# Substitutions in an antibody Fv against a BrnT family toxin

The target is a BrnT family toxin from Acidobacteriota.

Target sequence: MDNSNFDWDDANILHLAEHQVSPEEAEEVVLGDPMELQFAKSAQGEDRWEYLGETVPGRFLLVVISMRGEKVRVVTAYEPIRRLKLIYLRFRQETNERF

Starting VH and VL, each numbered sequentially: VH: EVQLQESGPSLVKPSQTLSLTCSVTGDSMRIVIWSWIRKFPGNKLEYMGYIFMKRNVSYHPSLKSRISITRDTSKNQYYLQLNSVTTEDTATYYCARSEENYWGQGTSVTVSS VL: DIVLTQSPATLSVTPGDSVSLSCRASQSVENYLHWYQQKSHESPRLLIKYASERESGIPSRFSGSGSGTDFTLSINSVETEDFGMYFCQQILFNPFTFGGGTKLEIK

Structure prediction before any mutation:
């Protein structure tokens, strides 16, 4: 399992742990075709995206990433309010297509 | 081995849309940045933008109003669309993949009446 | 946008000379800087990644140093196949800008 495209260090691992989110859970959301909430530049000029999505077992998360050095850095991740899950589920219904 | 190859018209008229395809062969399963870069006459390189995953794009601010980068993973292709071209868009266009730094051979595009 | 200034614009040398090429960034890019060689009618070739890491297959006469805003590509004992254009690129903040290039030519 090669996750070389993600930038993990003690700082962001510990930050996610404060929200009881593991690196694997955040990666599952990013890789799972999440709903994009927002794109913006950071104060320093990094590209950032906010996503809504589910882990493989179905845990619903908001995940914030930035693009740093051609790698994905997870900035934060947490369980959002339930209203956002309803918006996410509606998005999934509207965008799902047959293969 | 990953290989990238640009294809598209070599001549486009002003005000038209330039459309280019990057065809990727080899291992394309990695999660990387897929870029378009162009080289102007006079050896100046410009990073145009990238697509990450299926639809996450980020563009050079000067091009943001006229550029679109899209991807079709089922065909192992990604695309550049540049609207409303002028003679200043005459350049050699490269597709490139980050991380292992694979570049296509480049395709020359002239914008002329 | 981050501006990368390369100097000199042209460097004329005899094979066997050792040279240094400069790239200066308008703000810190930490070590997120790549060096490329581009010969006539070819695509750019990655030489050095992350300021100092030599890419696989690149001869040991190429080396990179620096961090922050000041970066150097060194070529120890230039060979005839080394003549061409050299570009730096920062990869920290999109747009991932390139420098204006240094032409290495035979004296």
């Amino acid at each position: 399992m090669d996750n070389s495209n993600f930038d993990w260090d003690d700082a962001n691992i510990l930050h996610l742990a404060e929200h009881q989110v593991s690196p694997e859970e955040a990666e599952e959301v990013v890789l799972g075709d999440p709903m994009e909430l927002q794109f913006a530049k950071s104060a320093q000029g990094e590209d950032r995206w906010e996503y809504l999505g589910e882990t493989v077992p179905g845990r619903f998360l908001l995940v914030v990433i930035s693009m740093r050095g051609e790698k994905v850095r997870v900035v934060t991740a947490y369980e959002p309010i339930r209203r956002l899950k309803l918006i996410y589920l509606r998005f999934r219904q509207e965008t799902n297509e047959r293969f | 081995e990953v290989q990238l190859q640009e294809s598209g018209p070599s001549l486009v008229k002003p005000s038209q849309t330039l459309s280019l395809t990057c065809s990727v062969t080899g291992d394309s399963m990695r999660i990387v940045i897929w870029s378009w870069i162009r080289k102007f006459p006079g050896n100046k390189l410009e990073y145009m933008g990238y697509i990450f995953m299926k639809r996450n794009v980020s563009y050079h601010p000067s091009l943001k109003s006229r550029i679109s980068i899209t991807r079709d993973t089922s065909k192992n292709q990604y695309y550049l669309q540049l609207n409303s071209v002028t003679t200043e868009d005459t350049a050699t266009y490269y597709c490139a993949r980050s991380e292992e730094n694979y570049w296509g051979q480049g395709t020359s595009v002239t914008v002329s009446s | 946008d981050i501006v990368l200034t390369q100097s000199p614009a042209t460097l004329s040398v005899t094979p066997g000379d050792s040279v240094s090429l400069s790239c200066r960034a308008s703000q810190s890019v930490e070590n997120y800087l790549h060096w490329y060689q581009q010969k006539s009618h070819e695509s750019p070739r990655l030489l050095i990644k992350y300021a100092s890491e030599r890419e696989s297959g690149i001869p040991s006469r190429f080396s990179g140093s620096g961090s922050g805003t000041d970066f150097t590509l060194s070529i120890n004992s230039v060979e005839t196949e080394d003549f061409g254009m050299y570009f730096c690129q920062q990869i920290l903040f999109n747009p991932f800008t390139f420098g204006g290039g240094t032409k290495l030519e035979i004296k």

Every structure and binding effect here comes from computation, not experiment.

## 1. VH 30, 50, 52 and 55

Q: What happens with lysine in place of VH Arg30 (CDR-H1) and, in CDR-H2, arginine in place of Tyr50, tryptophan in place of Phe52 and tyrosine in place of Arg55? The original residues respectively hydrogen-bond to target Ser4, hydrogen-bond to Asp47, rest against Met67 and Val72, and salt-bridge to Asp33.

A: Computed binding goes down sharply. The variant cannot be placed reliably on the target, leaving the cause open.

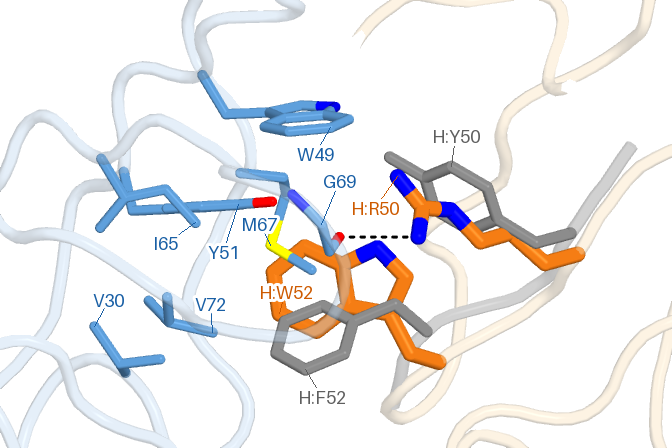
Substitutions to VH Trp52 and Arg50 near target Trp49 and Met67, with old side chains gray, new ones orange and target residues blue. These views use one predicted model apiece and draw its polar contacts as dashes; the discussion ignores those that don't recur across predictions.

## 2. VH 31 and 53, VL 32 and 94

Q: VH Ile31 and Met53 touch target Leu31, VL Tyr32 (CDR-L1) touches Gly69, and VL Asn94 (CDR-L3) hydrogen-bonds to Lys41 and Asp47. What about leucine in place of Ile31 and Tyr32, and isoleucine in place of Met53 and Asn94?

A: Predicted affinity falls steeply, and the binding geometry is uncertain. Isoleucine's side chain cannot hydrogen-bond as asparagine's does, which may contribute.

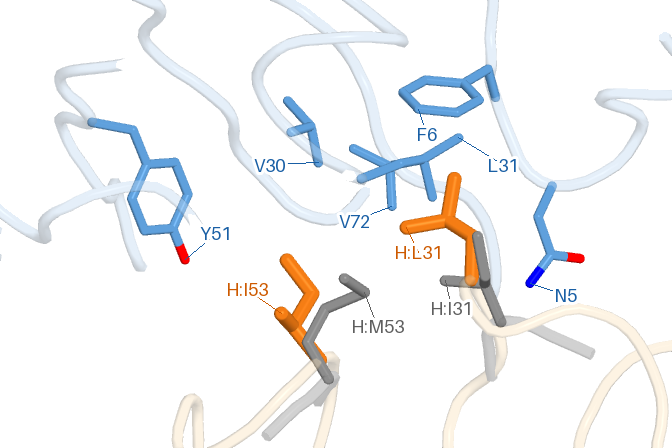
Substitutions to VH Leu31 and Ile53 near target Asn5 and Leu31.

## 3. VH 58

Q: VH Ser58, in CDR-H2, hydrogen-bonds to target Asp47. How does tyrosine fare in its place?

A: This is predicted to weaken binding greatly. No dependable complex emerges, but the ring probably needs more room than this site offers.

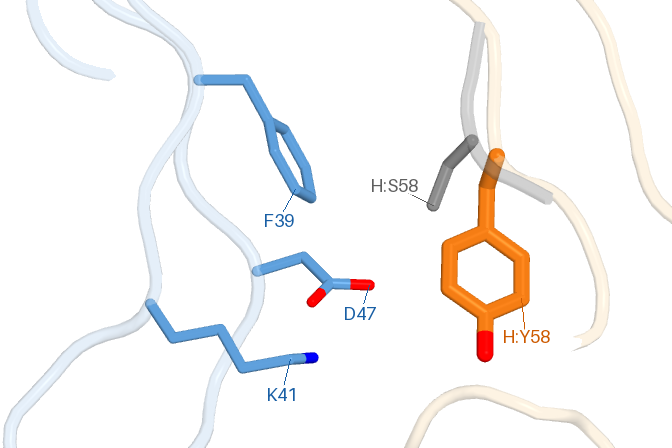
Substitution to VH Tyr58 near target Lys41 and Asp47.

## 4. VH 98 and VL 93

Q: What about threonine in place of VH Ser98 (CDR-H3), which touches target Glu70, and asparagine in place of VL Phe93, which lies along Gln44, Gly45 and Glu46?

A: Predicted affinity holds about level, so the parent stays. Thr98 hydrogen-bonds to Glu70, and Asn93 to the Gln44 and Glu46 backbone. Losing VL Glu30's salt bridge to target Arg68 may offset these gains.

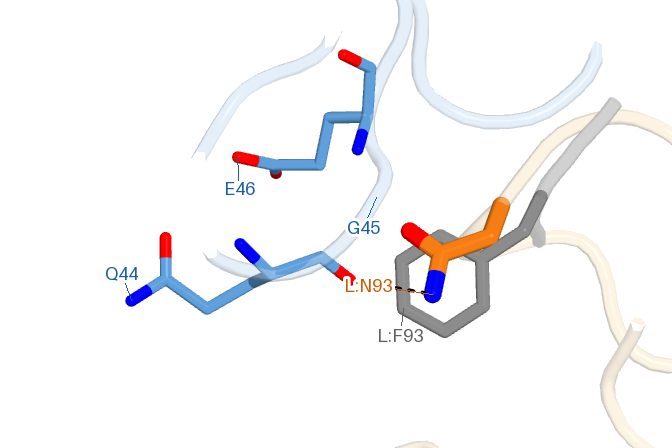
Substitution to VL Asn93 beside target Gln44, Gly45 and Glu46.

## 5. VH 30 and 99, VL 91 and 92

Q: VH Arg30 bonds to target Ser4, VH Glu99 grazes Glu70, VL Ile91 touches Gly69 and Glu70, and VL Leu92 touches Arg68. What follows from lysine in place of Arg30, leucine in place of Glu99 and Ile91, and tyrosine in place of Leu92?

A: Predicted affinity decreases sharply. With no trustworthy model of the complex, contacts cannot explain why.

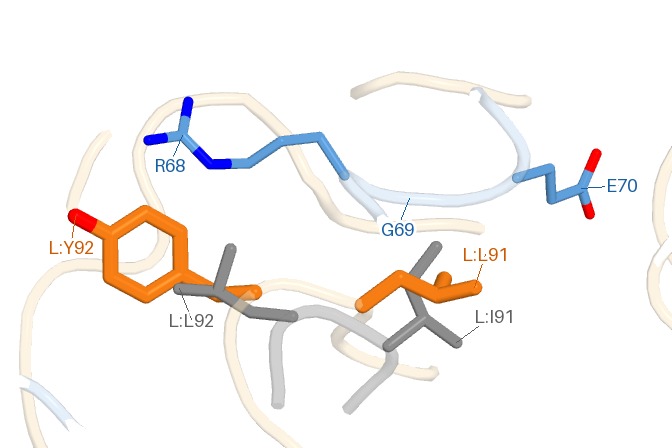
Substitutions to VL Leu91 and Tyr92 near target Arg68, Gly69 and Glu70.

## 6. VH 55 and VL 32

Q: What if histidine goes in place of VH Arg55, which pairs with target Asp33, and glutamine in place of VL Tyr32, which touches Gly69?

A: Computed binding goes far down, and the Fv's placement is unclear. Histidine, shorter and mostly neutral, may fail to sustain the salt bridge.

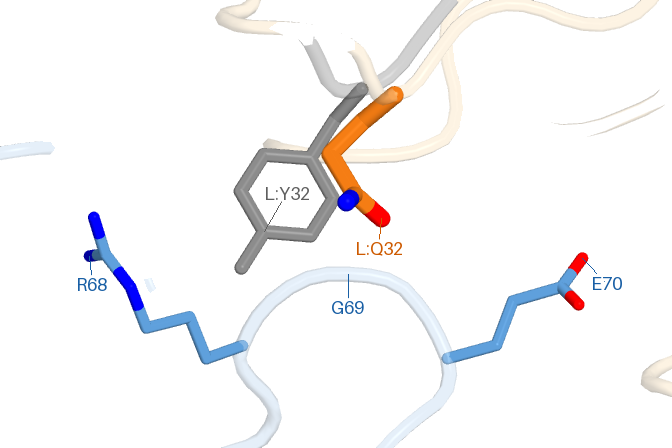
Substitution to VL Gln32 near target Arg68 and Gly69.

## 7. VH 58 and 98

Q: VH Ser58 bonds to target Asp47, and VH Ser98 touches Glu70. How about glutamine in place of Ser58 and arginine in place of Ser98?

A: The pair is predicted to weaken binding severely, with no reliable structure. Crowding is plausible, since both side chains grow.

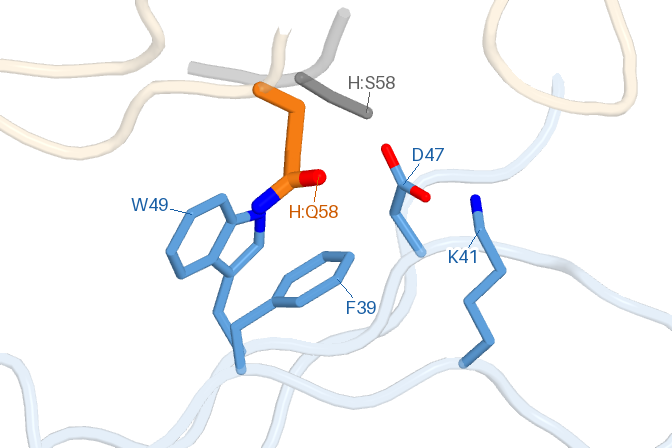
Substitution to VH Gln58 near target Asp47 and Trp49.

## 8. VH 31 and 54

Q: What comes of asparagine in place of VH Ile31, which touches target Asn5 and Leu31, and glutamate in place of VH Lys54, which salt-bridges to Asp33?

A: Predicted affinity falls. Asn31 keeps a backbone bond to Asn5 and still meets Leu31. Glu54 sets a negative charge against Asp33, the likelier culprit.

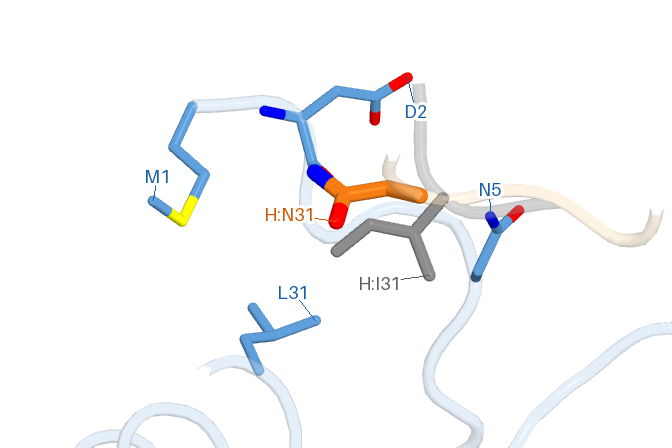
Substitution to VH Asn31 near target Asn5 and Leu31.

## 9. VH 30 and 33

Q: In CDR-H1, VH Arg30 bonds to target Ser4, while Ile33 sits against Met67 and Glu70. What about lysine in place of Arg30 and leucine in place of Ile33?

A: Computed binding goes up, making this the new parent. Lys30 has no persistent contact and Leu33 keeps the same partners, so contacts leave the gain unexplained.

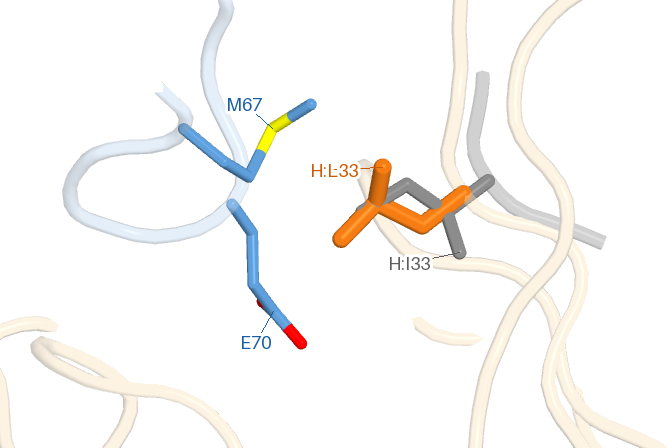
Substitution to VH Leu33 beside target Met67 and Glu70.

## 10. VH 53, 56 and 98, VL 96

Q: VH Met53 touches target Leu31, VH Asn56 meets Trp49 and bonds to Tyr51, and VH Ser98 touches Glu70, which VL Phe96 only brushes. What happens with asparagine in place of Met53, serine in place of Asn56, threonine in place of Ser98 and tryptophan in place of Phe96?

A: Predicted affinity increases, and all four carry forward. Asn53 hydrogen-bonds to the target's Val30 backbone, Ser56 to Glu36 and Tyr51, and Thr98 to Glu70, while Trp96 covers Gly69 and Glu70. Better polar pairing probably helps, though no substitution is isolated.

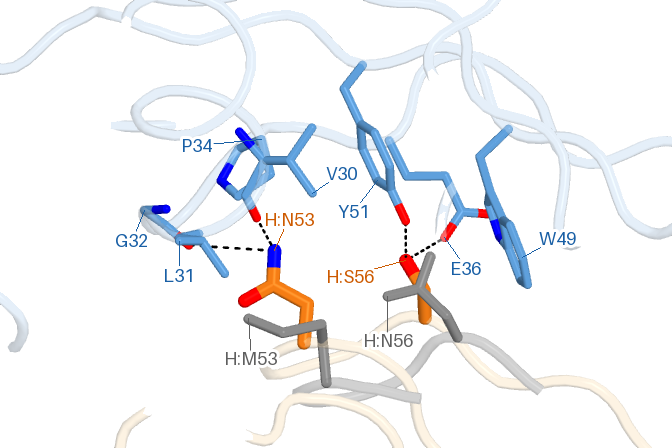
Substitutions to VH Ser56 and Asn53 near target Val30, Glu36 and Tyr51.

## 11. VL 94

Q: VL Asn94 hydrogen-bonds to target Lys41, Gly45 and Asp47. What does serine do in its place?

A: It is predicted to strengthen binding and joins the parent. Ser94 bonds to the same partners, while VH Phe52 and VL Trp96 gain contact with target Met67. A smaller polar side chain may let the surfaces settle closer.

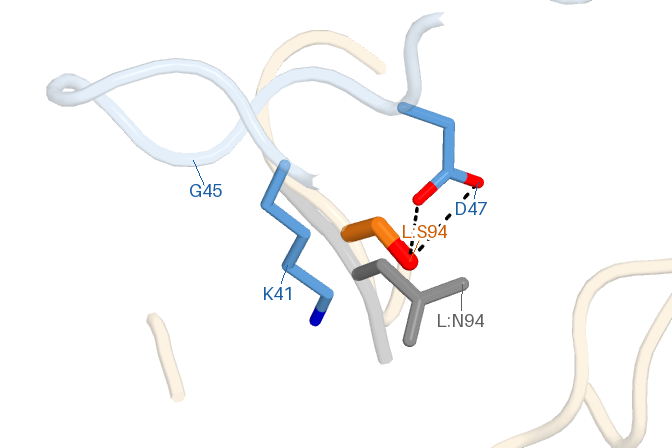
Substitution to VL Ser94 beside target Lys41, Gly45 and Asp47.

## 12. VH 52 and 100

Q: VH Phe52 rests on target Val30, Tyr51, Ile65, Met67 and Val72, whereas VH Glu100 has no lasting contact. What about leucine in place of Phe52 and aspartate in place of Glu100?

A: Computed binding is essentially unchanged, and neither is kept. Leu52 meets target Trp49 instead, and Asp100 stays clear. The ring seems dispensable.

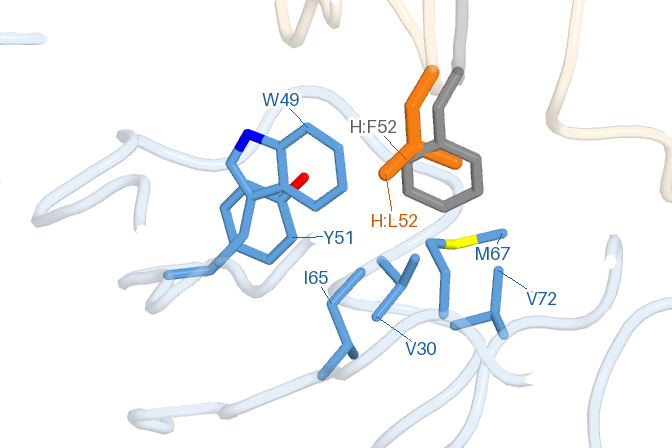
Substitution to VH Leu52 near target Trp49, Tyr51 and Met67.

## 13. VH 35 and 56

Q: How does the parent take glycine in place of VH Ser35, which skims target Glu70, and valine in place of VH Ser56, which bonds to Glu36 and Tyr51?

A: Predicted affinity falls a long way. Val56 touches Trp49, Tyr51 and Ile65 but lacks serine's hydroxyl. Gly35 makes no stable contact, and VH framework Tyr47 loses its bond to target Glu70. The lost hydrogen bonds probably outweigh the added packing.

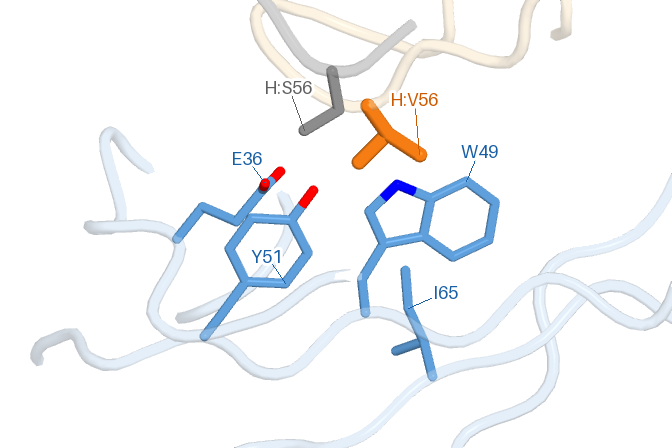
Substitution to VH Val56 near target Glu36, Trp49 and Tyr51.

## 14. VH 53 and 97

Q: VH Asn53 bonds to the target's Val30 backbone, and VH Arg97 (CDR-H3) to Asn5 and the Glu70 backbone. What about tyrosine in place of Asn53 and proline in place of Arg97?

A: Computed binding goes down heavily. Tyr53 bonds to the target's Leu31 backbone, but Pro97 loses arginine's contacts and may distort the loop.

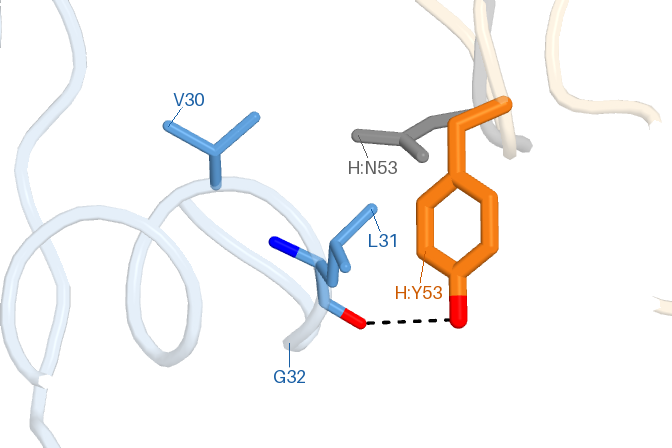
Substitution to VH Tyr53 near target Val30 and Leu31.

## 15. VH 31 and 52

Q: What results from asparagine in place of VH Ile31, now only grazing target Asn5, and leucine in place of VH Phe52, on the patch around Met67?

A: Predicted affinity rises, and both enter the parent. Asn31 remains peripheral, Leu52 meets Trp49 and Met67, and VH Asn53 gains a bond to target Tyr51. Neither substitution brought a gain in its earlier pairing, so context probably matters.

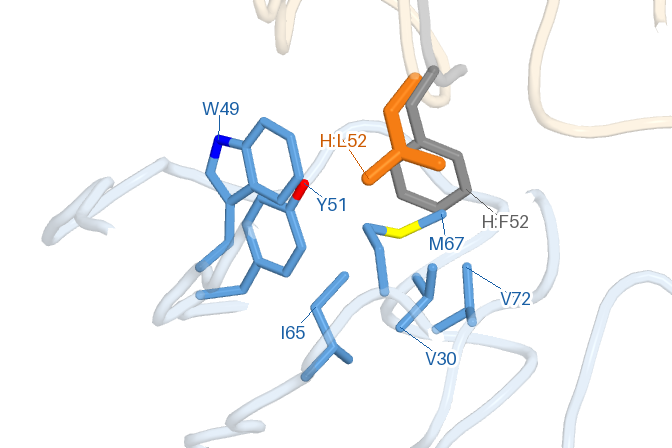
Substitution to VH Leu52 near target Trp49, Tyr51 and Met67.

## 16. VH 50 and VL 32

Q: VH Tyr50 bonds to target Asp47 and touches Trp49, while VL Tyr32 bonds to Arg68 and touches Gly69. How about valine in place of Tyr50 and asparagine in place of Tyr32?

A: Together they are predicted to weaken binding drastically. Val50 meets only Met67, and Asn32 hardly reaches Gly69. Both appear too short to stand in for tyrosine.

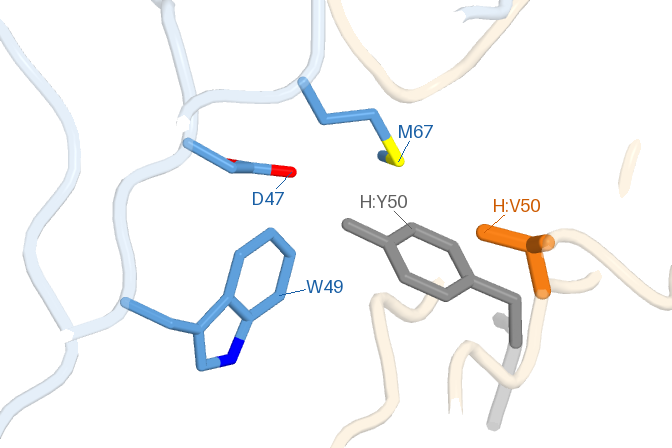
Substitution to VH Val50 near target Asp47, Trp49 and Met67.

## 17. VH 35 and 50

Q: What about tyrosine in place of VH Ser35, just within reach of target Glu70, and phenylalanine in place of VH Tyr50, which bonds to Asp47?

A: Predicted affinity decreases steeply. Phe50 touches Trp49 and Met67 but cannot bond to Asp47. Tyr35 presses against Glu70, which loses its bond to VH Tyr47. Either change could be responsible.

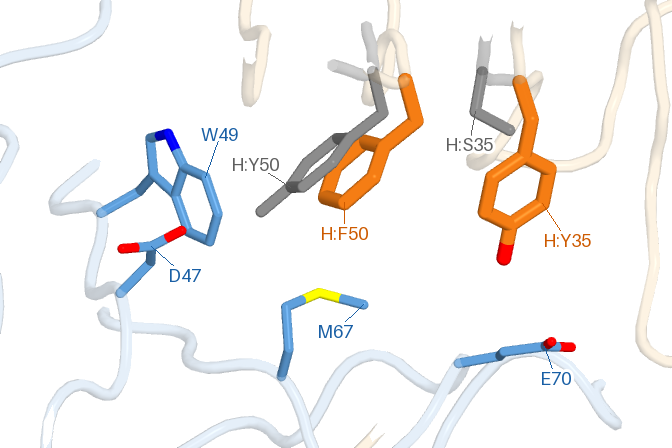
Substitutions to VH Phe50 and Tyr35 near target Asp47, Trp49 and Glu70.

## What the predictions favor

Variant 15 is the best overall, with a confidently modelled interface and predicted affinity far above the start. It carries VH Lys30, Asn31, Leu33, Leu52, Asn53, Ser56 and Thr98, plus VL Ser94 and Trp96.

Final sequence: VH: EVQLQESGPSLVKPSQTLSLTCSVTGDSMKNVLWSWIRKFPGNKLEYMGYILNKRSVSYHPSLKSRISITRDTSKNQYYLQLNSVTTEDTATYYCARTEENYWGQGTSVTVSS VL: DIVLTQSPATLSVTPGDSVSLSCRASQSVENYLHWYQQKSHESPRLLIKYASERESGIPSRFSGSGSGTDFTLSINSVETEDFGMYFCQQILFSPWTFGGGTKLEIK

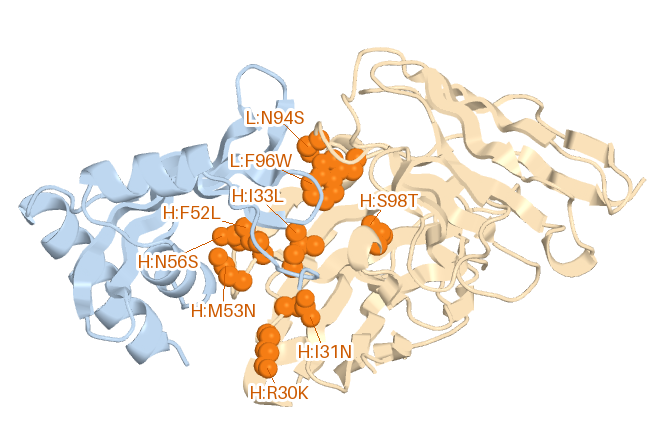
The final complex, with the target pale blue, the binder pale orange and substituted side chains as orange spheres.

The predictions favor well-placed hydroxyls against this target's acidic residues: VH Tyr50, VH Ser58 and VL Ser94 at Asp47, VH Ser56 at Glu36, and VH Tyr47 and Thr98 at Glu70. Target Asp33 suits the positive charges of VH Lys54 and Arg55, and target Asn5 takes a hydrogen bond from VH Arg97.

Leucine suffices at VH 52, against target Trp49 and Met67, with polar VH Asn53 alongside. The target's Arg68–Glu70 stretch suits the rings of VL Tyr32 and Trp96, with VL Glu30 supplying a salt bridge.

The clearest thing to avoid is bulk at VH 58. Evidence from combined substitutions also argues against an acid facing target Asp33, proline at VH 97, changing VH Ser35 or VL Tyr32, and losing the hydroxyl at VH 50 or 56.